Designing a minibinder against SecB

A phenylalanine juts from a helix of the target, with a valine and a leucine on the turns that follow and a beta sheet alongside. This site belongs to the preprotein translocase subunit SecB from Actinomyces, and the binder is a miniprotein of 72 residues. Every structure here, and the effect of every substitution, comes from computation rather than measurement.

Target sequence: MSADRRYENARDLLPVLELNRVTAYEVAGKRVPSSETTEIKSSMESMIGGEEGVAFIFRVRQRVKTDEAEITADFEVEYRFSEPGGQISEDALVEFAEKVAFMALVPYLRESVHTTAMRLGVQPPLLGMVRQGEFRLRAEDEIVSGRDPQD

Starting binder sequence: EEEEEEEEFEELSPEEYEKRFRMGLRLFRPLLAKLFSDDSGLWDFTASADVVKEREGGRQYYIFRLSIEAKA

A model of the two together, with the target as the first chain:
Amino acid sequence: MSADRRYENARDLLPVLELNRVTAYEVAGKRVPSSETTEIKSSMESMIGGEEGVAFIFRVRQRVKTDEAEITADFEVEYRFSEPGGQISEDALVEFAEKVAFMALVPYLRESVHTTAMRLGVQPPLLGMVRQGEFRLRAEDEIVSGRDPQD
Amino acid sequence: EEEEEEEEFEELSPEEYEKRFRMGLRLFRPLLAKLFSDDSGLWDFTASADVVKEREGGRQYYIFRLSIEAKA
């Protein structure tokens, strides 16, 4: 019955998916020896998982290394169908993640990174220090940033 | 990391890999803008991305991994 249903947009998911839990897997930070460069290294792992028709998990592990500190935040949100669900189109899943799950998750990540930086006595890391240039990914490179690295 | 197989349940067909990679890229752009600051000046950065399929606890997960290195 519900398992035969197909959701084609995120709006159709709003009444049937509920935020069930937010989990902190890691909140960490340490000061590092100062570097003579203002280089910022950031890595981010995002996971989309779960059981189709039952629940979806959206998790982001963020690690930022600056010339003053290394900070890690790893948080997960889980959304569950309030009743046996159905199939979700890829576009609907991505839209839901972007507009709903991400909006729930990001404040936890930002607050954790900011608070950790303040506890260490360093400036909260800002991505605005990244310079244009070497932006390459596998196969789908020009999709990643909305910025065109100008020659 | 103590187990090799934690990273290698890669049974993705080329078509499935492409779909999941594109899904991750769509999520990455707004996530990055919200996590740090979308007030970006000129940026020099190197990025790499990959998608793996992993099984844990009887469930399957699609993991999009994005690493960014920014240089002054």
């Amino acid at each position: 019955m519900s398992a035969d249903r197909r959701y084609e947009n995120a709006r159709d998911l709003l009444p049937v998916l509920e935020l069930n839990r937010v989990t902190a897997y890691e909140v960490a930070g340490k000061r590092v020896p100062s570097s003579e460069t203002t280089e910022i290294k950031s890595s981010m792992e995002s996971m989309i998982g779960g059981e189709e028709g039952v629940a979806f998990i959206f998790r982001v592990r963020q690690r930022v290394k600056t010339d003053e500190a290394e900070i890690t935040a790893d948080f997960e949100v889980e959304y569950r169908f309030s009743e046996p669900g159905g199939q979700i189109s890829e576009d609907a899943l991505v839209e839901f993640a972007e507009k709903v799950a991400f909006m729930a998750l990001v404040p936890y990540l930002r607050e954790s990174v900011h608070t950790t930086a303040m506890r260490l006595g360093v400036q909260p890391p800002l991505l605005g220090m990244v310079r244009q240039g070497e932006f390459r990914l596998r196969a789908e490179d020009e999709i990643v940033s909305g910025r065109d690295p100008q020659d | 990391e103590e187990e090799e197989e934690e990273e290698e349940f890669e049974e993705l067909s080329p078509e499935e890999y492409e779909k999941r990679f594109r899904m991750g890229l769509r999520l990455f752009r707004p996530l990055l803008a919200k996590l740090f600051s979308d007030d970006s000046g000129l940026w020099d950065f190197t990025a790499s991305a990959d998608v793996v399929k992993e099984r844990e606890g009887g469930r399957q997960y699609y993991i999009f991994r994005l690493s960014i290195e920014a240089k002054a």

In the starting model, the binder's first helix and the loop after it lie against target V94, F102 and V106. Its third strand pairs with the target's backbone from I40 to I48, and its second strand reaches target F135. Each mutant is compared with the parent sequence, meaning the best design so far.

What happens when R20F in the binder's helix joins D44I and I68Y in its strands? The mutant is expected to be a stronger binder and becomes the parent sequence. Binder I44 meets target F135, where the aspartate had no lasting contact. Y68 keeps the backbone hydrogen bond to target S42 and adds packing against it, while position 20 has no regular partner before or after. The binder also shifts, bringing its R26 into a salt bridge with target E90. Extra nonpolar contact may help, but the three substitutions cannot be credited separately.

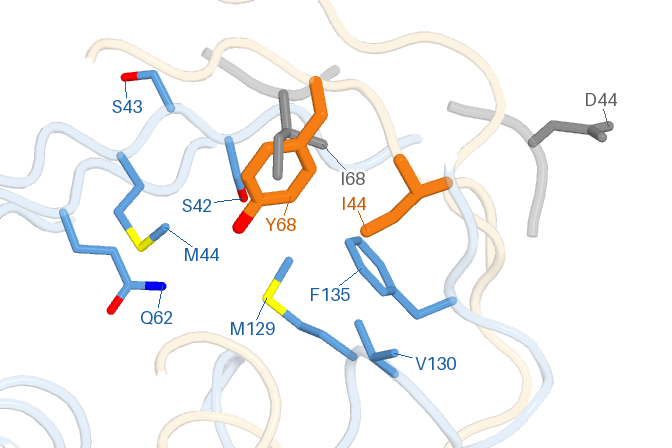
I68Y and D44I near target S42, M44 and F135, with old side chains in gray, new ones in orange and target residues in blue. Dashes in these pictures mark polar contacts in a single prediction; the description keeps to bonds found in a majority of the models.

How does A49V, in the binder's second strand, compare? It is predicted to bind far worse. The alanine only grazes target V144, and with valine the complex cannot be modelled reliably. So faint a contact does not explain so large an effect.

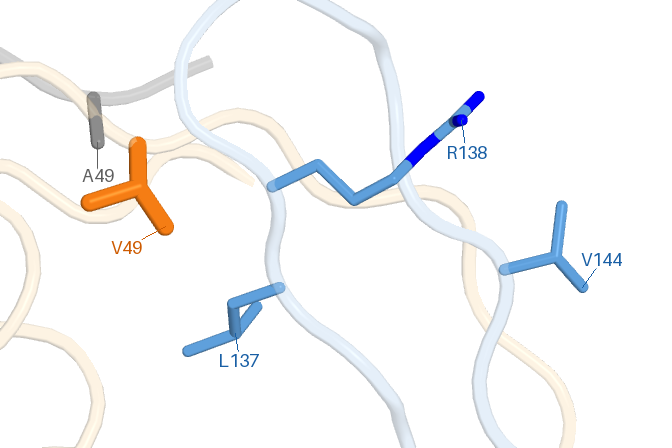
A49V near target L137, R138 and V144.

What of K34R and L42Y in the binder's loop, together with R59D in its third strand? This mutant ranks far lower, and its placement on the target is uncertain. In the parent sequence, K34 lies along target F102, M103 and V106, while L42 is peripheral. Binder R59 forms salt bridges with target E76 and E78. An aspartate would face those acids with their own charge, a plausible cost, though not one tested alone.

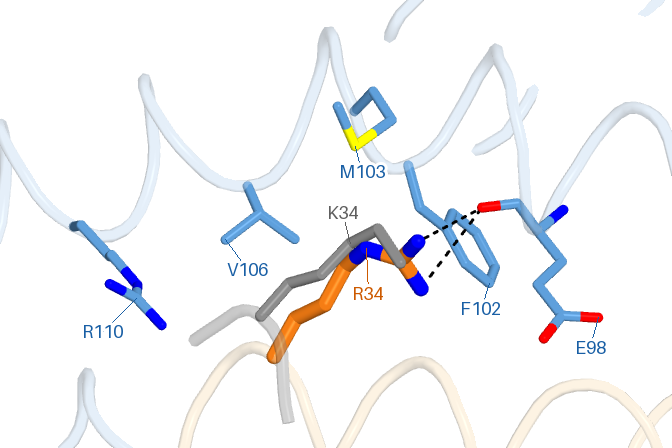
K34R near target E98, F102, M103 and V106.

Take L25M in the helix, with W43S and Y68L in the strands: where does that leave the binder? It is expected to be a weaker binder. Position 25 has no persistent contact with either side chain, and S43 gives up the tryptophan's light touch on target E134. L68 merely brushes target S42 to M44, without the tyrosine's backbone hydrogen bond, and the binder moves. Loosened strand pairing could contribute to the decline.

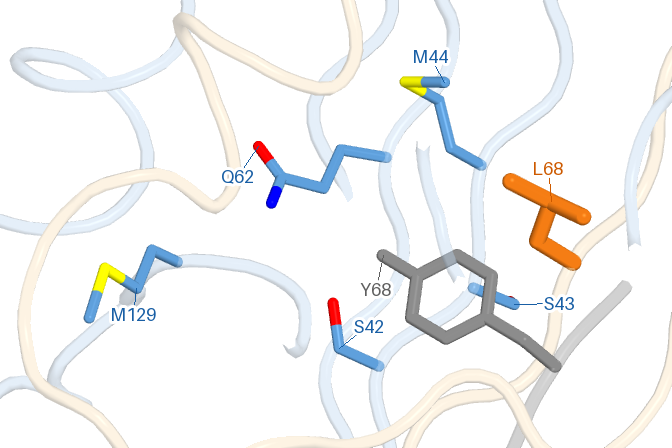
Y68L beside target S42, S43 and M44.

What follows from M23L in the helix, A47Y in the second strand and A70M in the third? The combination is predicted to be advantageous and is carried forward. Binder L23 keeps the methionine's contacts with target E90 and L93, and trades V94 for I48. Y47 just reaches target I143, and M70 loses the alanine's backbone bond to target I40. Elsewhere, binder K34 gains a hydrogen bond to the backbone of target E98. Leucine suits these largely nonpolar neighbors, but its share of the gain is unknown.

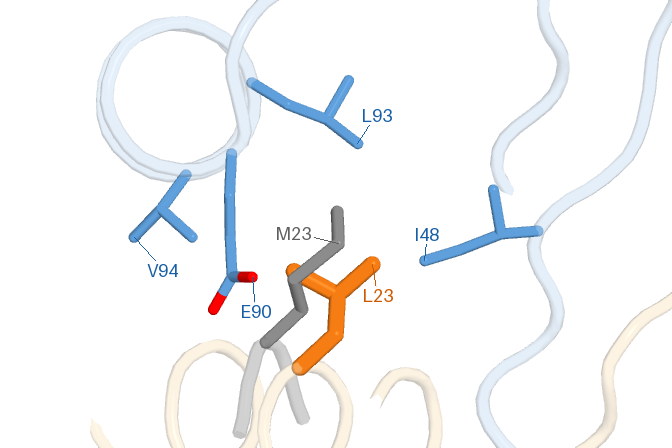
M23L among target I48, E90, L93 and V94.

How do L31F at the end of the helix, D38L in the loop and K71R near the C terminus fare? Together they are predicted to bind far worse. Binder L31 sits among target M44, V60 and F102; phenylalanine keeps these and reaches V106 and L109 too. L38 finds target F135, and position 71 stays disengaged. However, the binder shifts, and its K34 loses hold of target E98 and F102. The new contacts may come at the expense of the surrounding fit.

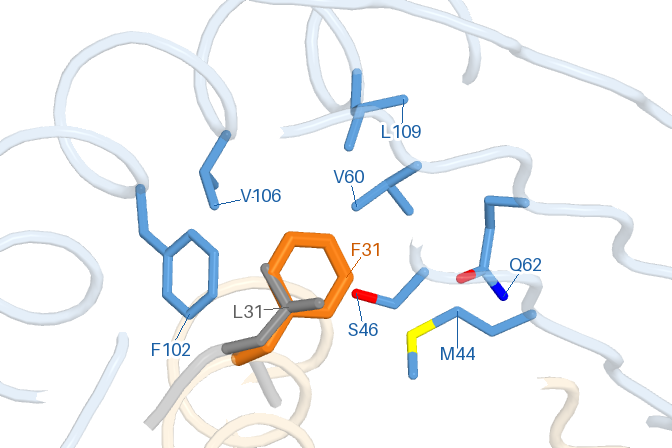
L31F among target M44, V60, F102, V106 and L109.

What does L27F do by itself, one helical turn earlier? It ranks far lower. Binder L27 nestles against target I48, V94 and F102, and the ring adds L93 and A97. Meanwhile binder L23 loses target L93, and binder R59 loses its salt bridge to target E76. The likely reading is that leucine already fills this space, and a larger group disturbs its neighbors.

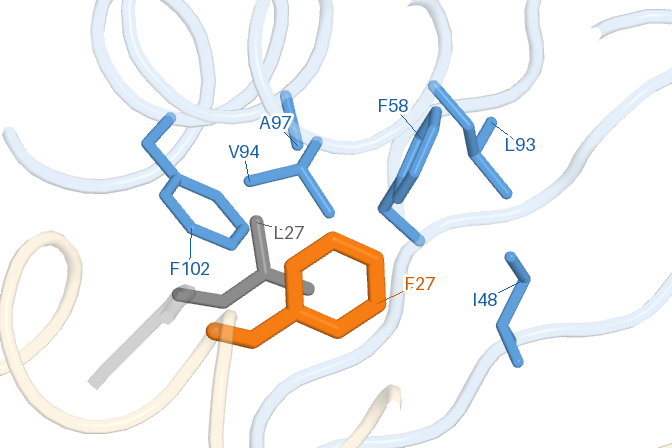
L27F among target I48, L93, V94, A97 and F102.

And S40W and G41Q in the binder's loop, with F45E in its second strand? The mutant is expected to be a weaker binder. W40 spreads over target V130, R131 and E134, where serine only skimmed M129. Q41 has no lasting partner, nor does either residue at 45, and binder L42 loses target L126. The contacts give no clear cause, though replacing a flexible glycine or putting charge in a strand might strain the binder itself.

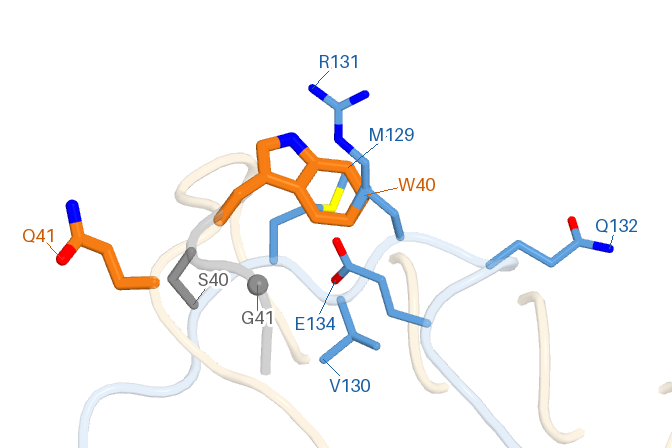
S40W and G41Q near target M129, V130, R131 and E134.

What is the effect of L31W alone? It is predicted to be severely damaging. Tryptophan keeps target M44 and F102 and gains V106 and L109, but gives up the leucine's contact with V60. The binder is displaced, and its L23 leaves target E90 and L93. This single substitution suggests that a bulky ring here cannot fit without moving the helix.

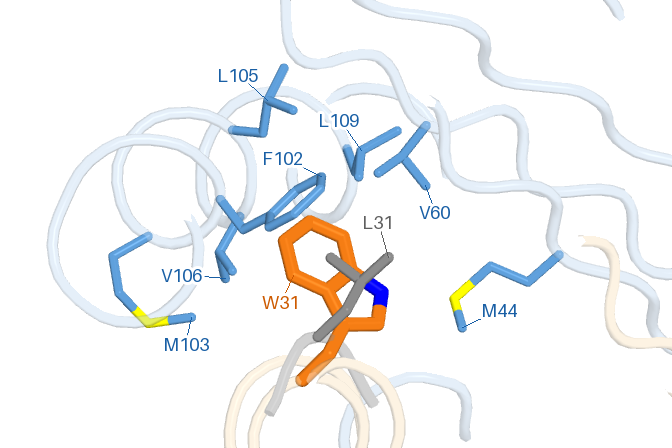
L31W near target M44, V60, F102, V106 and L109.

How does the same helix respond to L23Y? The mutant ranks lower. Leucine touches target I48, E90 and L93, whereas tyrosine rests only against V94. As the binder repositions, its R22 and R26 both lose salt bridges to target E90, although its K19 gains one. Methionine and leucine both reach target L93, so the rigid ring may simply be the wrong shape.

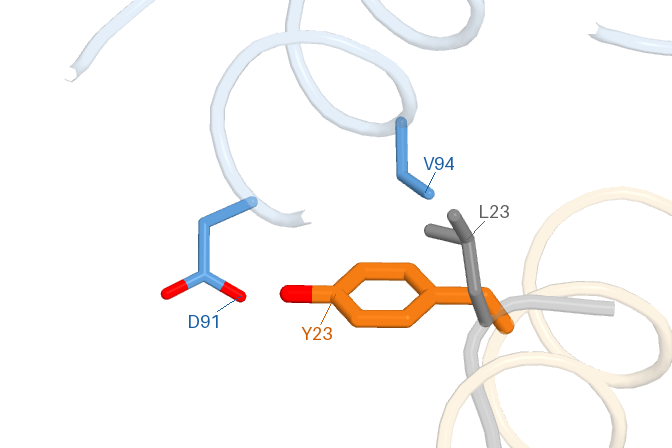
L23Y near target D91 and V94, with the old binder laid onto the new pose.

What about L35N, in the loop after the helix? It is predicted to bind better and becomes the parent sequence. Binder L35 lay against target V106 and L109 and made a backbone hydrogen bond to R110; asparagine only brushes target T66, D67 and Q123. The binder settles differently, with its K19 reaching target D91 and V94 and its second strand pairing with the target backbone from E134 to E140. The asparagine's own contacts explain little. Perhaps the leucine held the binder in a less favorable position.

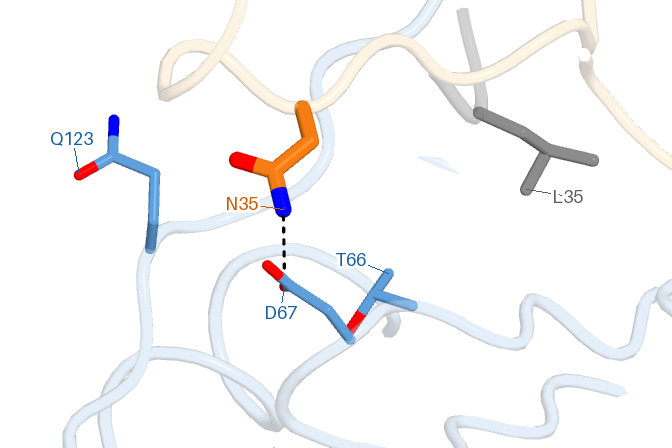
L35N near target T66, D67 and Q123, with the old binder laid onto the new pose.

Where does L66F, in the binder's third strand, rank? It ranks far lower, and no dependable arrangement of the complex emerges. Binder L66 pairs with target M44 through the backbone, which phenylalanine could do in principle. The ring may crowd that pairing, but the contacts cannot confirm it.

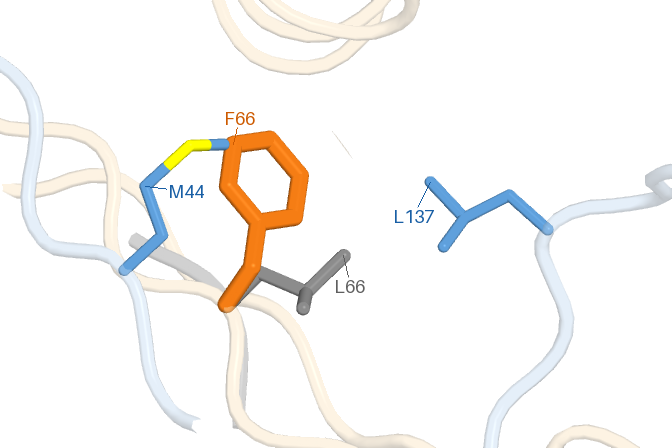
L66F near target M44 and L137.

What happens with F45T, R59K and Y61H across the two strands? The mutant is expected to be a far weaker binder. Binder F45 now lies against target F135 and L137 and makes backbone bonds with R136 and R138; with threonine all of these go. K59 retains only a trace of the arginine's contact with target G50 and E51. H61 keeps target M47 but loses the tyrosine's G49, G50 and I57. The binder shifts, and stripping contacts from both strands probably accounts for the fall.

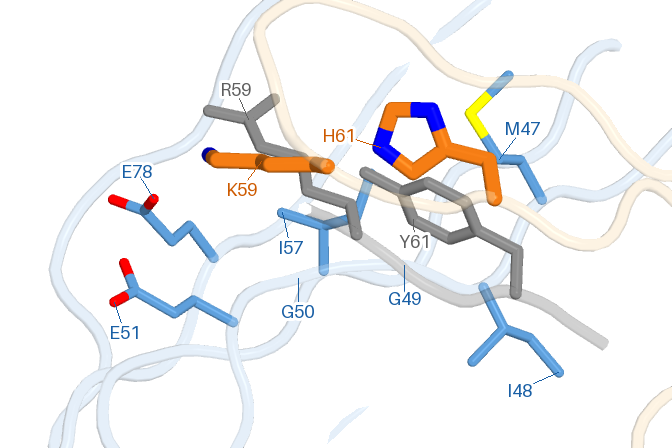
Y61H and R59K near target M47, G49, G50, E51 and I57.

How does L31F behave in this parent sequence, accompanied by L42F in the loop and Y61W in the third strand? The mutant is predicted to bind worse. Binder F31 keeps target F102 and gains M44 and V106, but loses L109 and the backbone hydrogen bond to Q62. F42 abandons the leucine's place along target E134 to R136, while W61 keeps most of the tyrosine's partners. The binder moves again, consistent with the earlier rings at 31, though the change at 42 could matter as much.

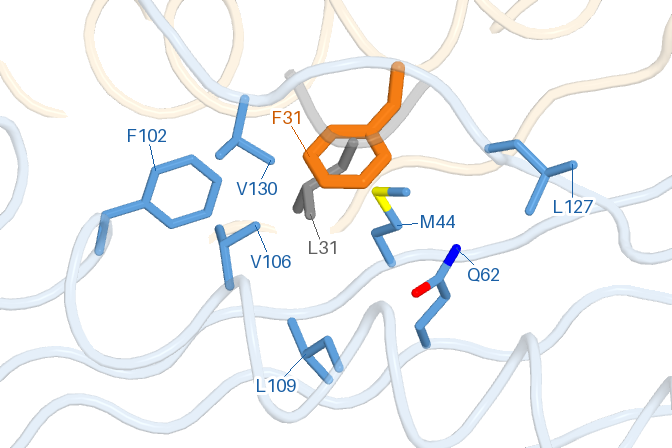
L31F near target M44, Q62, F102, V106 and L109.

What do L27K, P30A and L31E do to the binder's helix? They are predicted to be severely damaging, leaving no trustworthy model of the complex. All three original residues touch target F102, with L27 also against target F58 and L31 against target L109. Burying charge in so oily a patch is probably costly, although the proline's loss cannot be separated out.

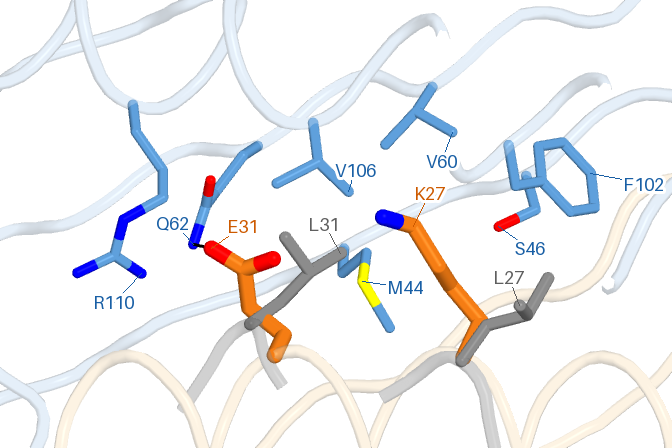
L27K and L31E near target M44, V60, F102 and V106.

And L32M and L42K in the loop, with R65Y in the third strand? This mutant ranks far lower. Binder M32 keeps the leucine's contact with target F135, but K42 loses the contacts with target E134 to R136. Y65 still touches target E45, without the arginine's salt bridge, and the binder shifts. Either loss could contribute.

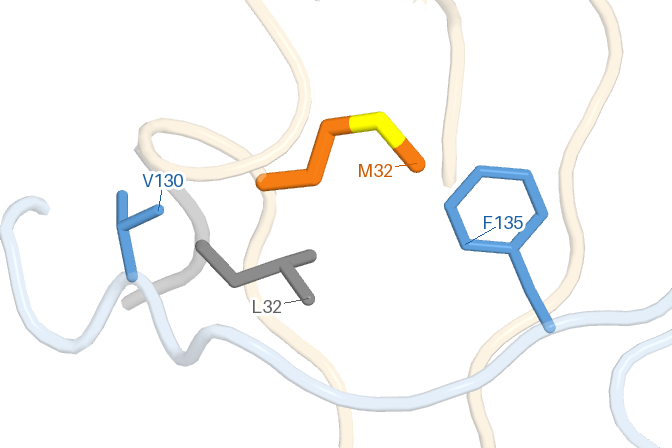
L32M near target V130 and F135, with the old binder laid onto the new pose.

The best design overall is the parent sequence reached with L35N, carrying R20F, M23L, L35N, D44I, A47Y, I68Y and A70M. It ranks far higher than the start, and its interface is predicted with confidence.

Final binder sequence: EEEEEEEEFEELSPEEYEKFFRLGLRLFRPLLAKNFSDDSGLWIFTYSADVVKEREGGRQYYIFRLSYEMKA

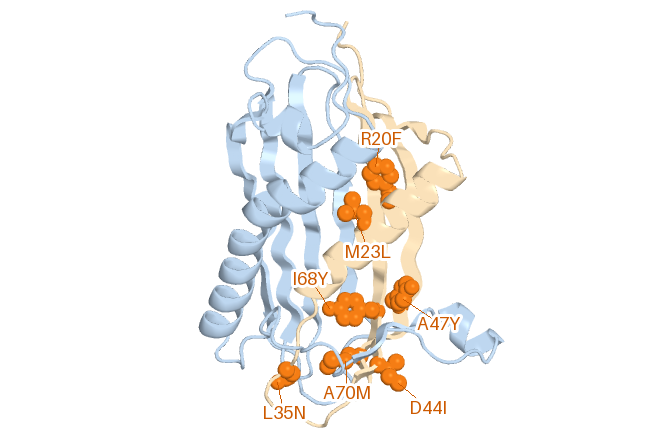
The whole final complex, with the target in pale blue, the binder in pale orange and side chains that differ from the start as orange spheres.

What, then, does this target want? The predictions favor a nonpolar helix face, with binder F20 against target L93 and V94, L23 against target I48 and V94, and L27, P30 and L31 around target F102. At 23, 27 and 31 they favor leucine: an aromatic ring alone ranks lower at each, and the mutant with charges at 27 and 31 also fares poorly. At 35 they favor polar asparagine over leucine.

They also favor backbone pairing along two target strands. Binder W43, F45 and Y47 follow target E134 to E140, laying aromatic side chains against F135 and L137, with binder L42 alongside. Binder Q60 to Y68 follow target G50 back to S42, with Y61 over target M47 and I57. Positive binder residues meet the nearby target acids: K19 with D91, R26 with E98, K34 with E134 and R65 with E45. The support for individual aromatic and charged residues is less direct, since none was tested alone. The predictions argue against valine at binder 49, phenylalanine at binder 66, and extra bulk where a leucine already fits.